# Mutating a minibinder against a Clonostachys SnoaL-like protein

The target is a SnoaL-like domain-containing protein from Clonostachys.

Target sequence: MLPIKTLAVCLVSLPFSSCAPTECCATKFNTPAHYDKVIHNYLNAWNGDLSLVNSTFAPALSLQGDILPNGAGGYSSVGELVHTASDFEQFIRRARSNFEVYTFTLNKWAGSNHNVVGRWTLNAVIADTFVLFPTTLKPGDKVSYNGTDFLTIDPCTGLITEVAIAQDLFSLAVNLGNDVIIQPRS

Starting binder: MSEEDEAQLARILAEFMEAFARAGPDFDDESIEALLARFPDASPEVRERARQIMRRFVERFNAR

A model of the two together, with the target as the first chain:
Amino acid sequence: MLPIKTLAVCLVSLPFSSCAPTECCATKFNTPAHYDKVIHNYLNAWNGDLSLVNSTFAPALSLQGDILPNGAGGYSSVGELVHTASDFEQFIRRARSNFEVYTFTLNKWAGSNHNVVGRWTLNAVIADTFVLFPTTLKPGDKVSYNGTDFLTIDPCTGLITEVAIAQDLFSLAVNLGNDVIIQPRS
Amino acid sequence: MSEEDEAQLARILAEFMEAFARAGPDFDDESIEALLARFPDASPEVRERARQIMRRFVERFNAR
Repeated sequence: MLPIKTLAVCLVSLPFSSCAPTECCATKFNTPAHYDKVIHNYLNAWNGDLSLVNSTFAPALSLQGDILPNGAGGYSSVGELVHTASDFEQFIRRARSNFEVYTFTLNKWAGSNHNVVGRWTLNAVIADTFVLFPTTLKPGDKVSYNGTDFLTIDPCTGLITEVAIAQDLFSLAVNLGNDVIIQPRS
Repeated sequence: MSEEDEAQLARILAEFMEAFARAGPDFDDESIEALLARFPDASPEVRERARQIMRRFVERFNAR
């Protein structure tokens, strides 16, 4: 064991040399293993394992969704409706209600400083309840597109506190059988 | 259905998605009829088709 003088020099960096559970937030969940767990559990919730919601998302969180065209000639953002883990579960349930099959495959991920980003492909089969976009597809037809979700993690709990979704909506619209026309507003 | 009927169906279903997202589990058959009443020019065929889709959607949402 080092002499007392040597220990005193080693301890100068912090008033309390040990890391209490509430004070060890900076490093506990900043690990590749935790990022891997988070991004996989996140997509597994989207894939229908809703038992993961309360162990993946913080009780309070934000969603930064893209602005989406709506059927009334305008644009909507779903982020204003999602503030809790329960709201996010409802968001997942609403999305899934459009499809008979709704399967996200993770293509790659990266994580650093309590952020994790995942690039995914959705492979889906249209249900008779599909209402997300205009489409020429029929129930049972397949659709696919790609996106990237950026997740922010609470350093102390390891749970998701922010989701930012960036998805290839032009590909989705085209793959649903639409022509995409960009019209300047007057 | 005509091209105009398909466009009207799409408008009704867009309004449904916004209304349902706000109401969630409280969106019921009375909510469906109130929404359809906002589209008085929609044909009976369009109204019935929209009603069937909305009911099925709500059923799928609640089953999961």

Every structure and binding effect here is a computed prediction, not a measurement.

## Helix 1 and the middle of helix 3

For p.Ala14Gly, predicted binding to the target is steady. Binder Ala14, in helix 1, rests against target Gly71, which glycine only grazes. That methyl contact seems to be worth little, and the starting binder remains the running best.

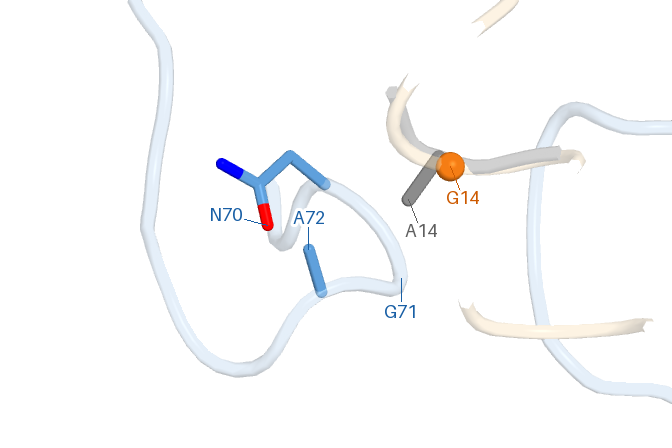
p.Ala14Gly beside target Asn70, Gly71 and Ala72, with the old side chain gray, the new one orange and target residues blue. The close-ups each come from a single predicted structure, whose polar contacts are dashed; some don't hold up in repeat predictions, and the text doesn't count them.

Versus the running best, the variant with p.Ala14Asp, p.Arg56Trp and p.Phe57Leu is predicted to be a much weaker binder, with no reliable placement on the target. In helix 3, Arg56 normally forms a salt bridge with target Asp128, and Phe57 lies against target Arg94, Ser97, Thr129 and Val131. Tryptophan lacks the charge, leucine lacks the ring, and aspartate puts a charge by target Gly71. Any of these could be responsible.

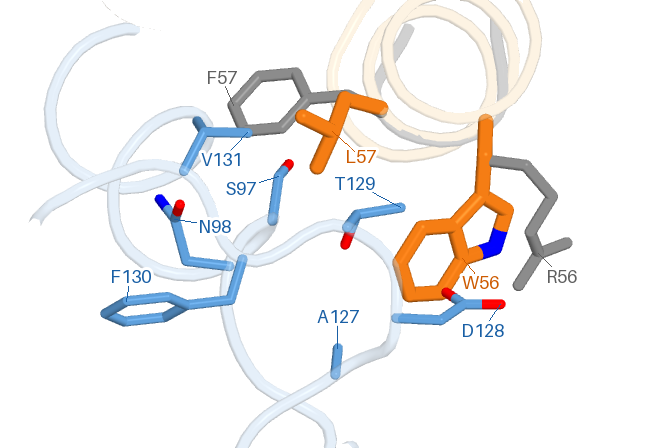
p.Phe57Leu and p.Arg56Trp laid onto the earlier pose, near target Ser97, Asp128, Thr129 and Val131.

Computed affinity after p.Ile53Val stands level with that of the running best. Ile53, in helix 3, packs against target Thr129, while the shorter valine merely brushes that loop. Binder Arg60 also loses its hydrogen bond to Thr129, apparently at little cost. The mutation is not kept.

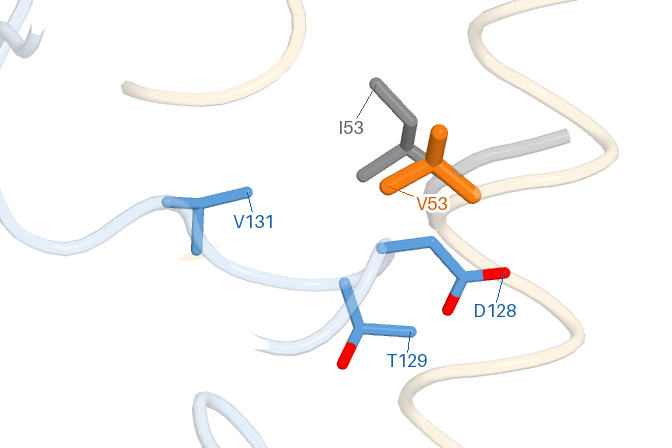
p.Ile53Val beside target Asp128, Thr129 and Val131.

With p.Arg11His, p.Ala21Tyr and p.Arg60Lys, the modelled association deteriorates. In helix 1, position 11 stays peripheral, and Tyr21 adds target Val78 and Leu81 to alanine's contact with target Arg94. In helix 3, Lys60 keeps arginine's hydrogen bonds to target Thr129 and the Phe99 backbone but loses the one to the Ser97 backbone. Lysine's fewer donors might matter, though the three effects can't be separated.

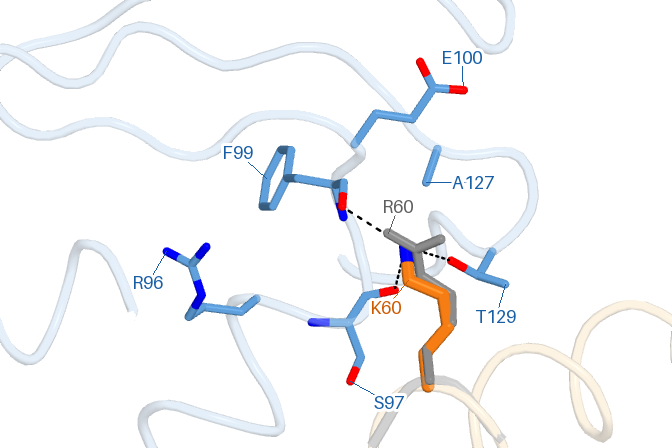
p.Arg60Lys near target Ser97, Phe99, Glu100 and Thr129.

Relative to the running best, p.Arg49Tyr is expected to bind the same. Neither side chain at this helix 3 position makes lasting contact with the target, which probably explains the tie. The starting binder stays in place.

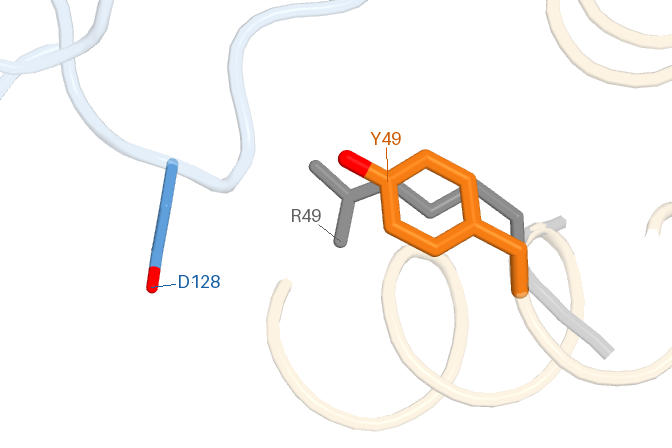
p.Arg49Tyr with target Asp128.

## Helix 3 and the C-terminal tail

For p.Phe20Leu, p.Arg56Asp and p.Arg64Ala together, predicted binding is far lower, and no credible complex forms. In the running best, Phe20 of helix 1 leans on target Arg94, and the terminal Arg64 makes a backbone hydrogen bond with target Arg93. My main suspect is Asp56, which would replace the salt bridge to target Asp128 with repulsion, but it isn't tested alone.

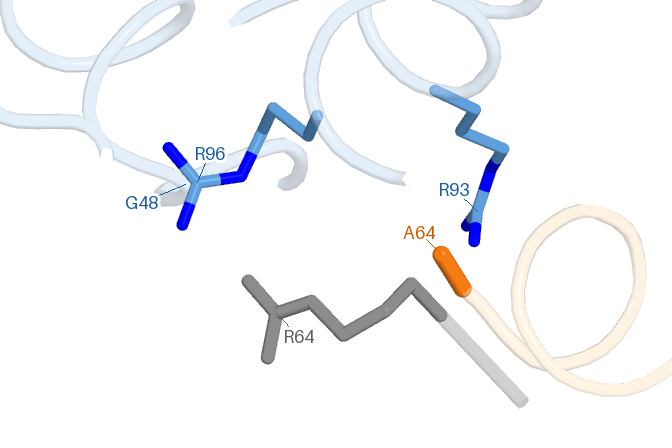
p.Arg64Ala laid onto the earlier pose, near target Gly48, Arg93 and Arg96.

Versus the running best, the variant with p.Ala10His, p.Ile53Tyr and p.Phe57Ser is computed to be far weaker and has no dependable pose. Ala10, in helix 1, only skims target Gly71. Tyrosine may crowd target Thr129, where Ile53 fits, and serine is too small to cover the surface beneath Phe57.

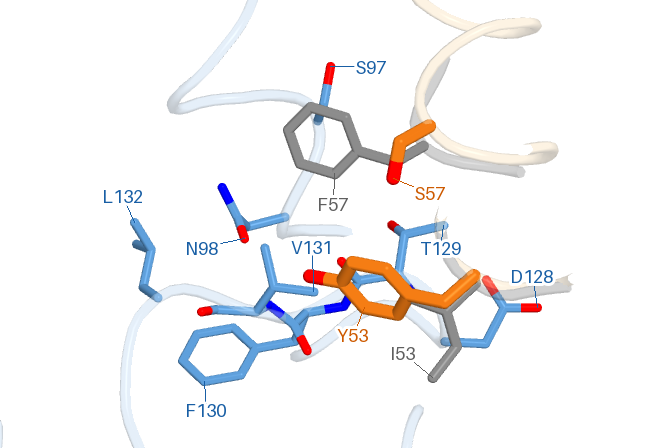
p.Phe57Ser and p.Ile53Tyr laid onto the earlier pose, near target Ser97, Thr129 and Val131.

Predicted affinity after p.Arg64Gln stands above that of the running best. Arginine offers only its backbone hydrogen bond to target Arg93. Glutamine keeps that bond, packs against Arg93, and adds hydrogen bonds to the Arg93 backbone and to target Ser97. A neutral amide plausibly suits this arginine-rich target helix better than another positive charge does. This design becomes the running best.

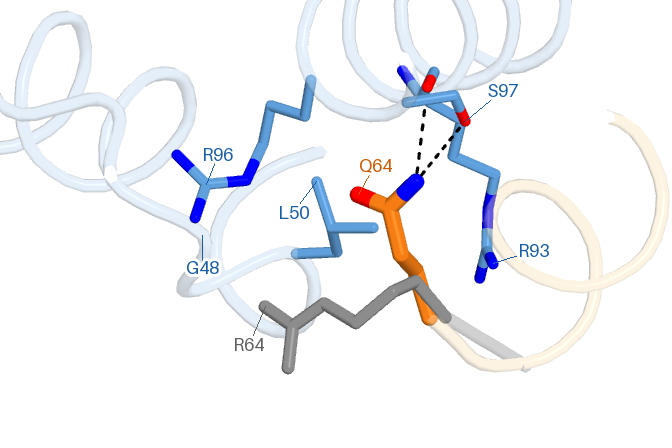
p.Arg64Gln near target Arg93, Arg96 and Ser97.

## Helix 1 and the face of helix 3

With p.Arg11Ala, the modelled association holds. Position 11 has no persistent target contact before or after, so trimming it presumably removes nothing important. The mutation is not carried forward.

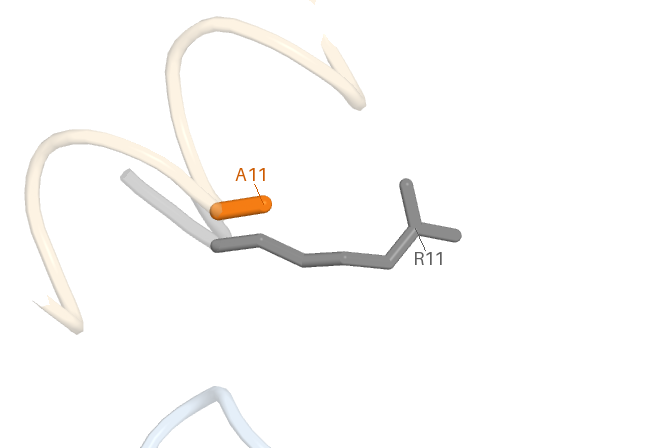
p.Arg11Ala, with no target residue close enough to draw.

Relative to the running best, the combination of p.Glu18Gly, p.Ile53Asn and p.Phe57Lys is expected to bind far worse, and its position on the target is uncertain. Glu18 only brushes target Asn70 and Ser76 here, and Ile53 also touches the target lightly. Glycine could loosen helix 1, while Lys57 would trade broad ring packing for a positive charge near target Arg94.

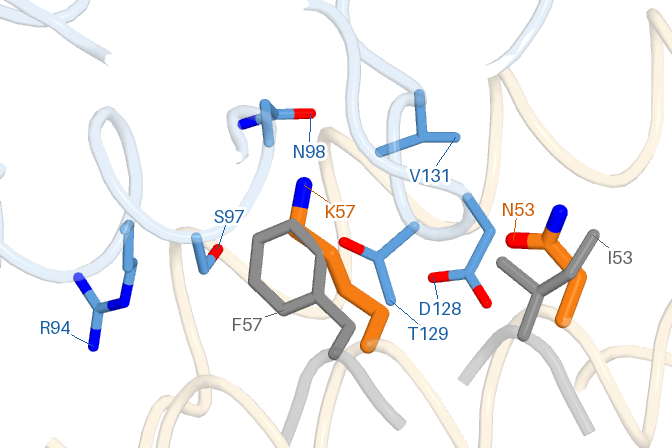
p.Phe57Lys and p.Ile53Asn near target Arg94, Ser97, Thr129 and Val131.

For p.Phe20Leu, p.Gly24Met and p.Arg60Asn, computed binding is lower. Leu20 still packs against target Arg94, and Met24, in the loop after helix 1, loses glycine's glancing contact with target Gln90. Asn60 keeps a hydrogen bond to target Thr129 but gives up arginine's packing there and its salt bridge to target Glu100. A shorter, neutral side chain at 60 is a plausible cause, though not an isolated one.

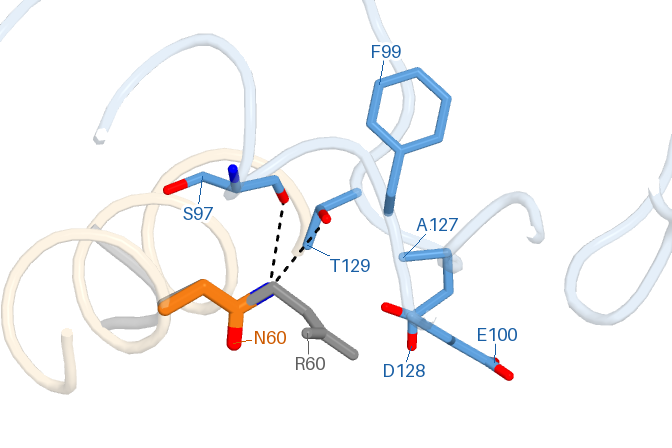
p.Arg60Asn near target Ser97, Glu100 and Thr129.

Versus the running best, the p.Phe57His variant is predicted to be an equally good binder. Histidine gives up packing against target Arg94 and Val131, keeps target Ser97 and Thr129, and gains contact with target Asn98 and a hydrogen bond to the Thr129 backbone. A polar ring seems able to make up for the lost packing. Phe57 stays.

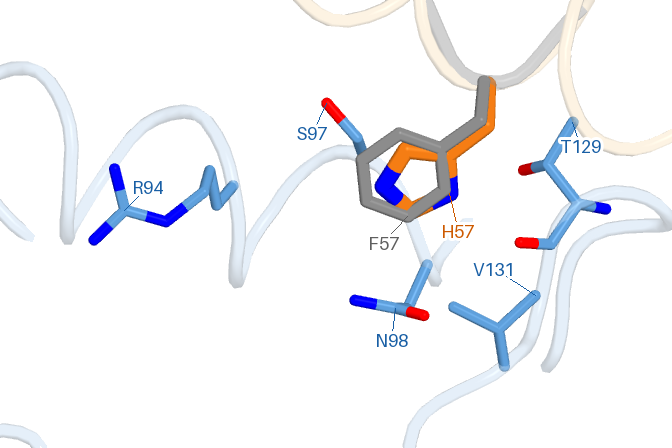
p.Phe57His among target Arg94, Ser97, Asn98, Thr129 and Val131.

Modelled affinity after p.Glu15Gln, p.Arg56Tyr and p.Arg60Ser stands far below that of the running best, with no convincing pose. Glu15, in helix 1, normally touches target Gly71, and glutamine is similar in size. Losing both arginines, and with them the salt bridges to target Asp128 and Glu100, looks the likelier cause.

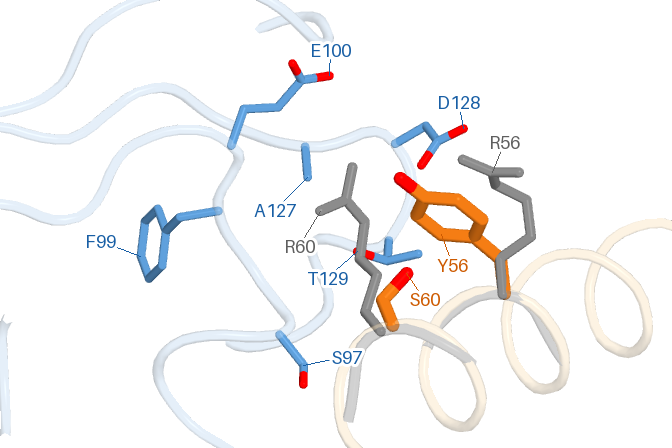
p.Arg60Ser and p.Arg56Tyr laid onto the earlier pose, near target Glu100, Asp128 and Thr129.

With p.Asn62Ile, the predicted association holds. Both side chains, near the end of helix 3, scarcely reach target Arg93, so the added hydrophobicity probably has nothing to engage. The running best is unchanged.

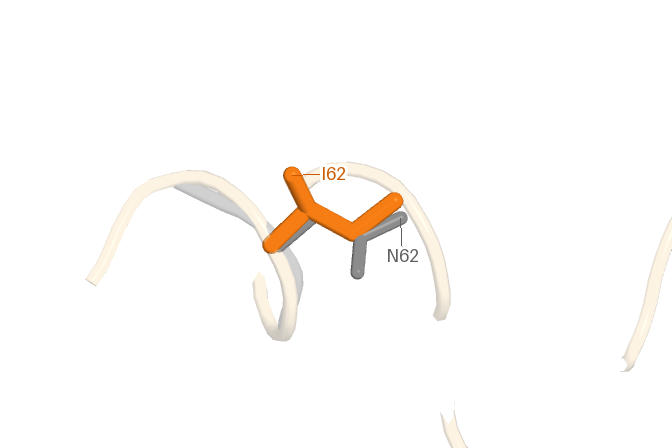
p.Asn62Ile, with no target residue near enough to be shown.

Relative to the running best, the design with p.Glu15Pro, p.Arg56Tyr and p.Arg60Pro is expected to bind much worse and finds no trustworthy placement. The arginines that pair with target Asp128 and Glu100 are gone again. Proline can't donate a backbone hydrogen bond, so it may also distort both contacting helices.

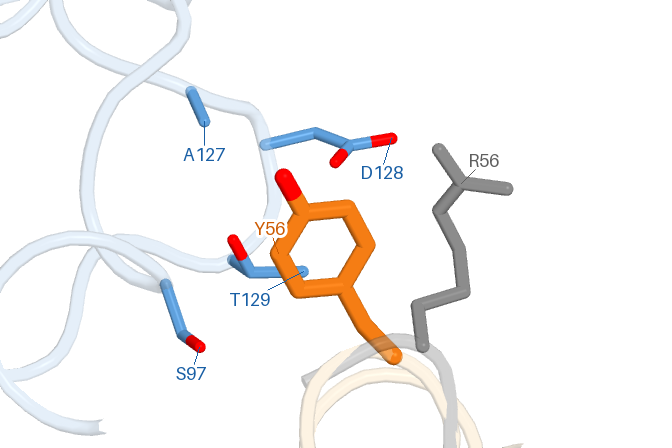
p.Arg56Tyr laid onto the earlier pose, near target Ser97, Ala127, Asp128 and Thr129.

## The target's Val131 loop and the binder's tail

For p.Leu13Phe, p.Met17Asn and p.Ile53Thr, predicted binding is higher. In helix 1, Phe13 takes over leucine's packing against target Val131, and Asn17 replaces methionine's packing with a hydrogen bond to the Val131 backbone. Thr53 settles against target Thr129, which isoleucine only brushes in the running best. Binder Phe16 now meets Val131 too, and binder Glu18 bonds to the target Ser77 backbone. Holding Val131 by both side chain and backbone may explain the gain, but no single mutation can take the credit. All three enter the running best.

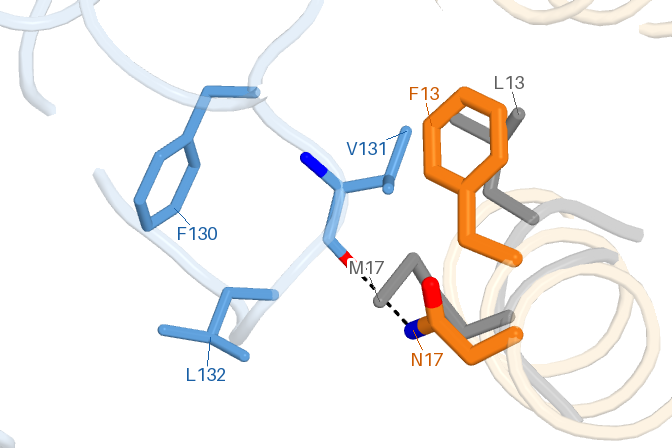
p.Met17Asn and p.Leu13Phe beside target Phe130, Val131 and Leu132.

Versus the running best, the variant with p.Ala10Val, p.Arg60Asp and p.Gln64Ser is computed to be a far weaker binder, and it docks differently. Position 10 moves from the fringe of the target's Gly71 loop to target His83. Asp60 bonds to target Asn54 instead of Thr129, and Ser64 grazes target Ser55, without glutamine's bonds to target Arg93 and Ser97. An acid near target Glu100 and a shortened tail residue could both disfavor the original site.

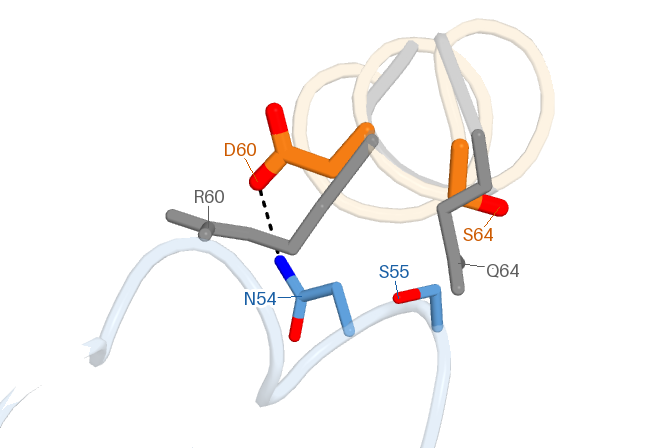
p.Arg60Asp and p.Gln64Ser near target Asn54 and Ser55, with the old binder laid onto the new pose.

## What the predictions favor at this interface

The best design overall carries p.Leu13Phe, p.Met17Asn, p.Ile53Thr and p.Arg64Gln. It is predicted to bind far better than the starting binder, with a confidently modelled interface.

Final binder: MSEEDEAQLARIFAEFNEAFARAGPDFDDESIEALLARFPDASPEVRERARQTMRRFVERFNAQ

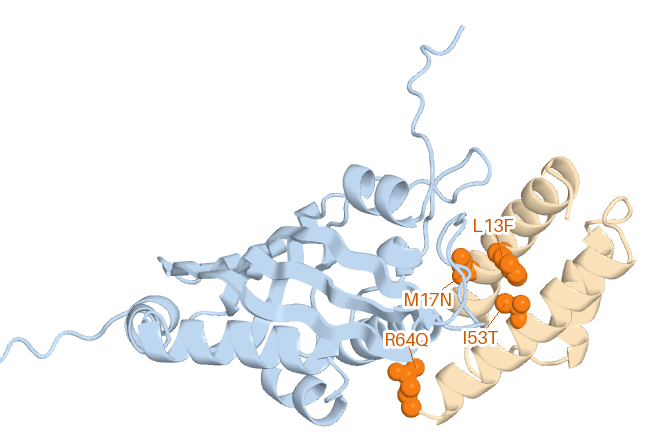
The final complex, with the target pale blue, the binder pale orange and the side chains that differ from the start as orange spheres.

In helix 1, the predictions favor hydrophobic side chains at 13 and 16 against target Val131, with an amide at 17 to bond to its backbone. Binder Phe20 and Ala21 cover target Arg94, while binder Glu18 and Arg22 form hydrogen bonds at target Ser77.

In helix 3, they favor a modest side chain at 53 against target Thr129 and a ring at 57, either phenylalanine or histidine. Binder Phe61 lies against target Arg93 and Arg94. Arginine looks preferable at 56, for target Asp128, and at 60, for target Ser97 and Thr129. Every design replacing either arginine fares worse, although always alongside other mutations. At the tail, glutamine at 64 is the one substitution predicted to help on its own.

Binder positions 11, 49 and 62 tolerate the single mutations tried, and glycine passes at 14. On the less direct evidence of the combined designs, the things to avoid are acids at 56 or 60, loss of the ring at 57, and prolines within the contacting helices.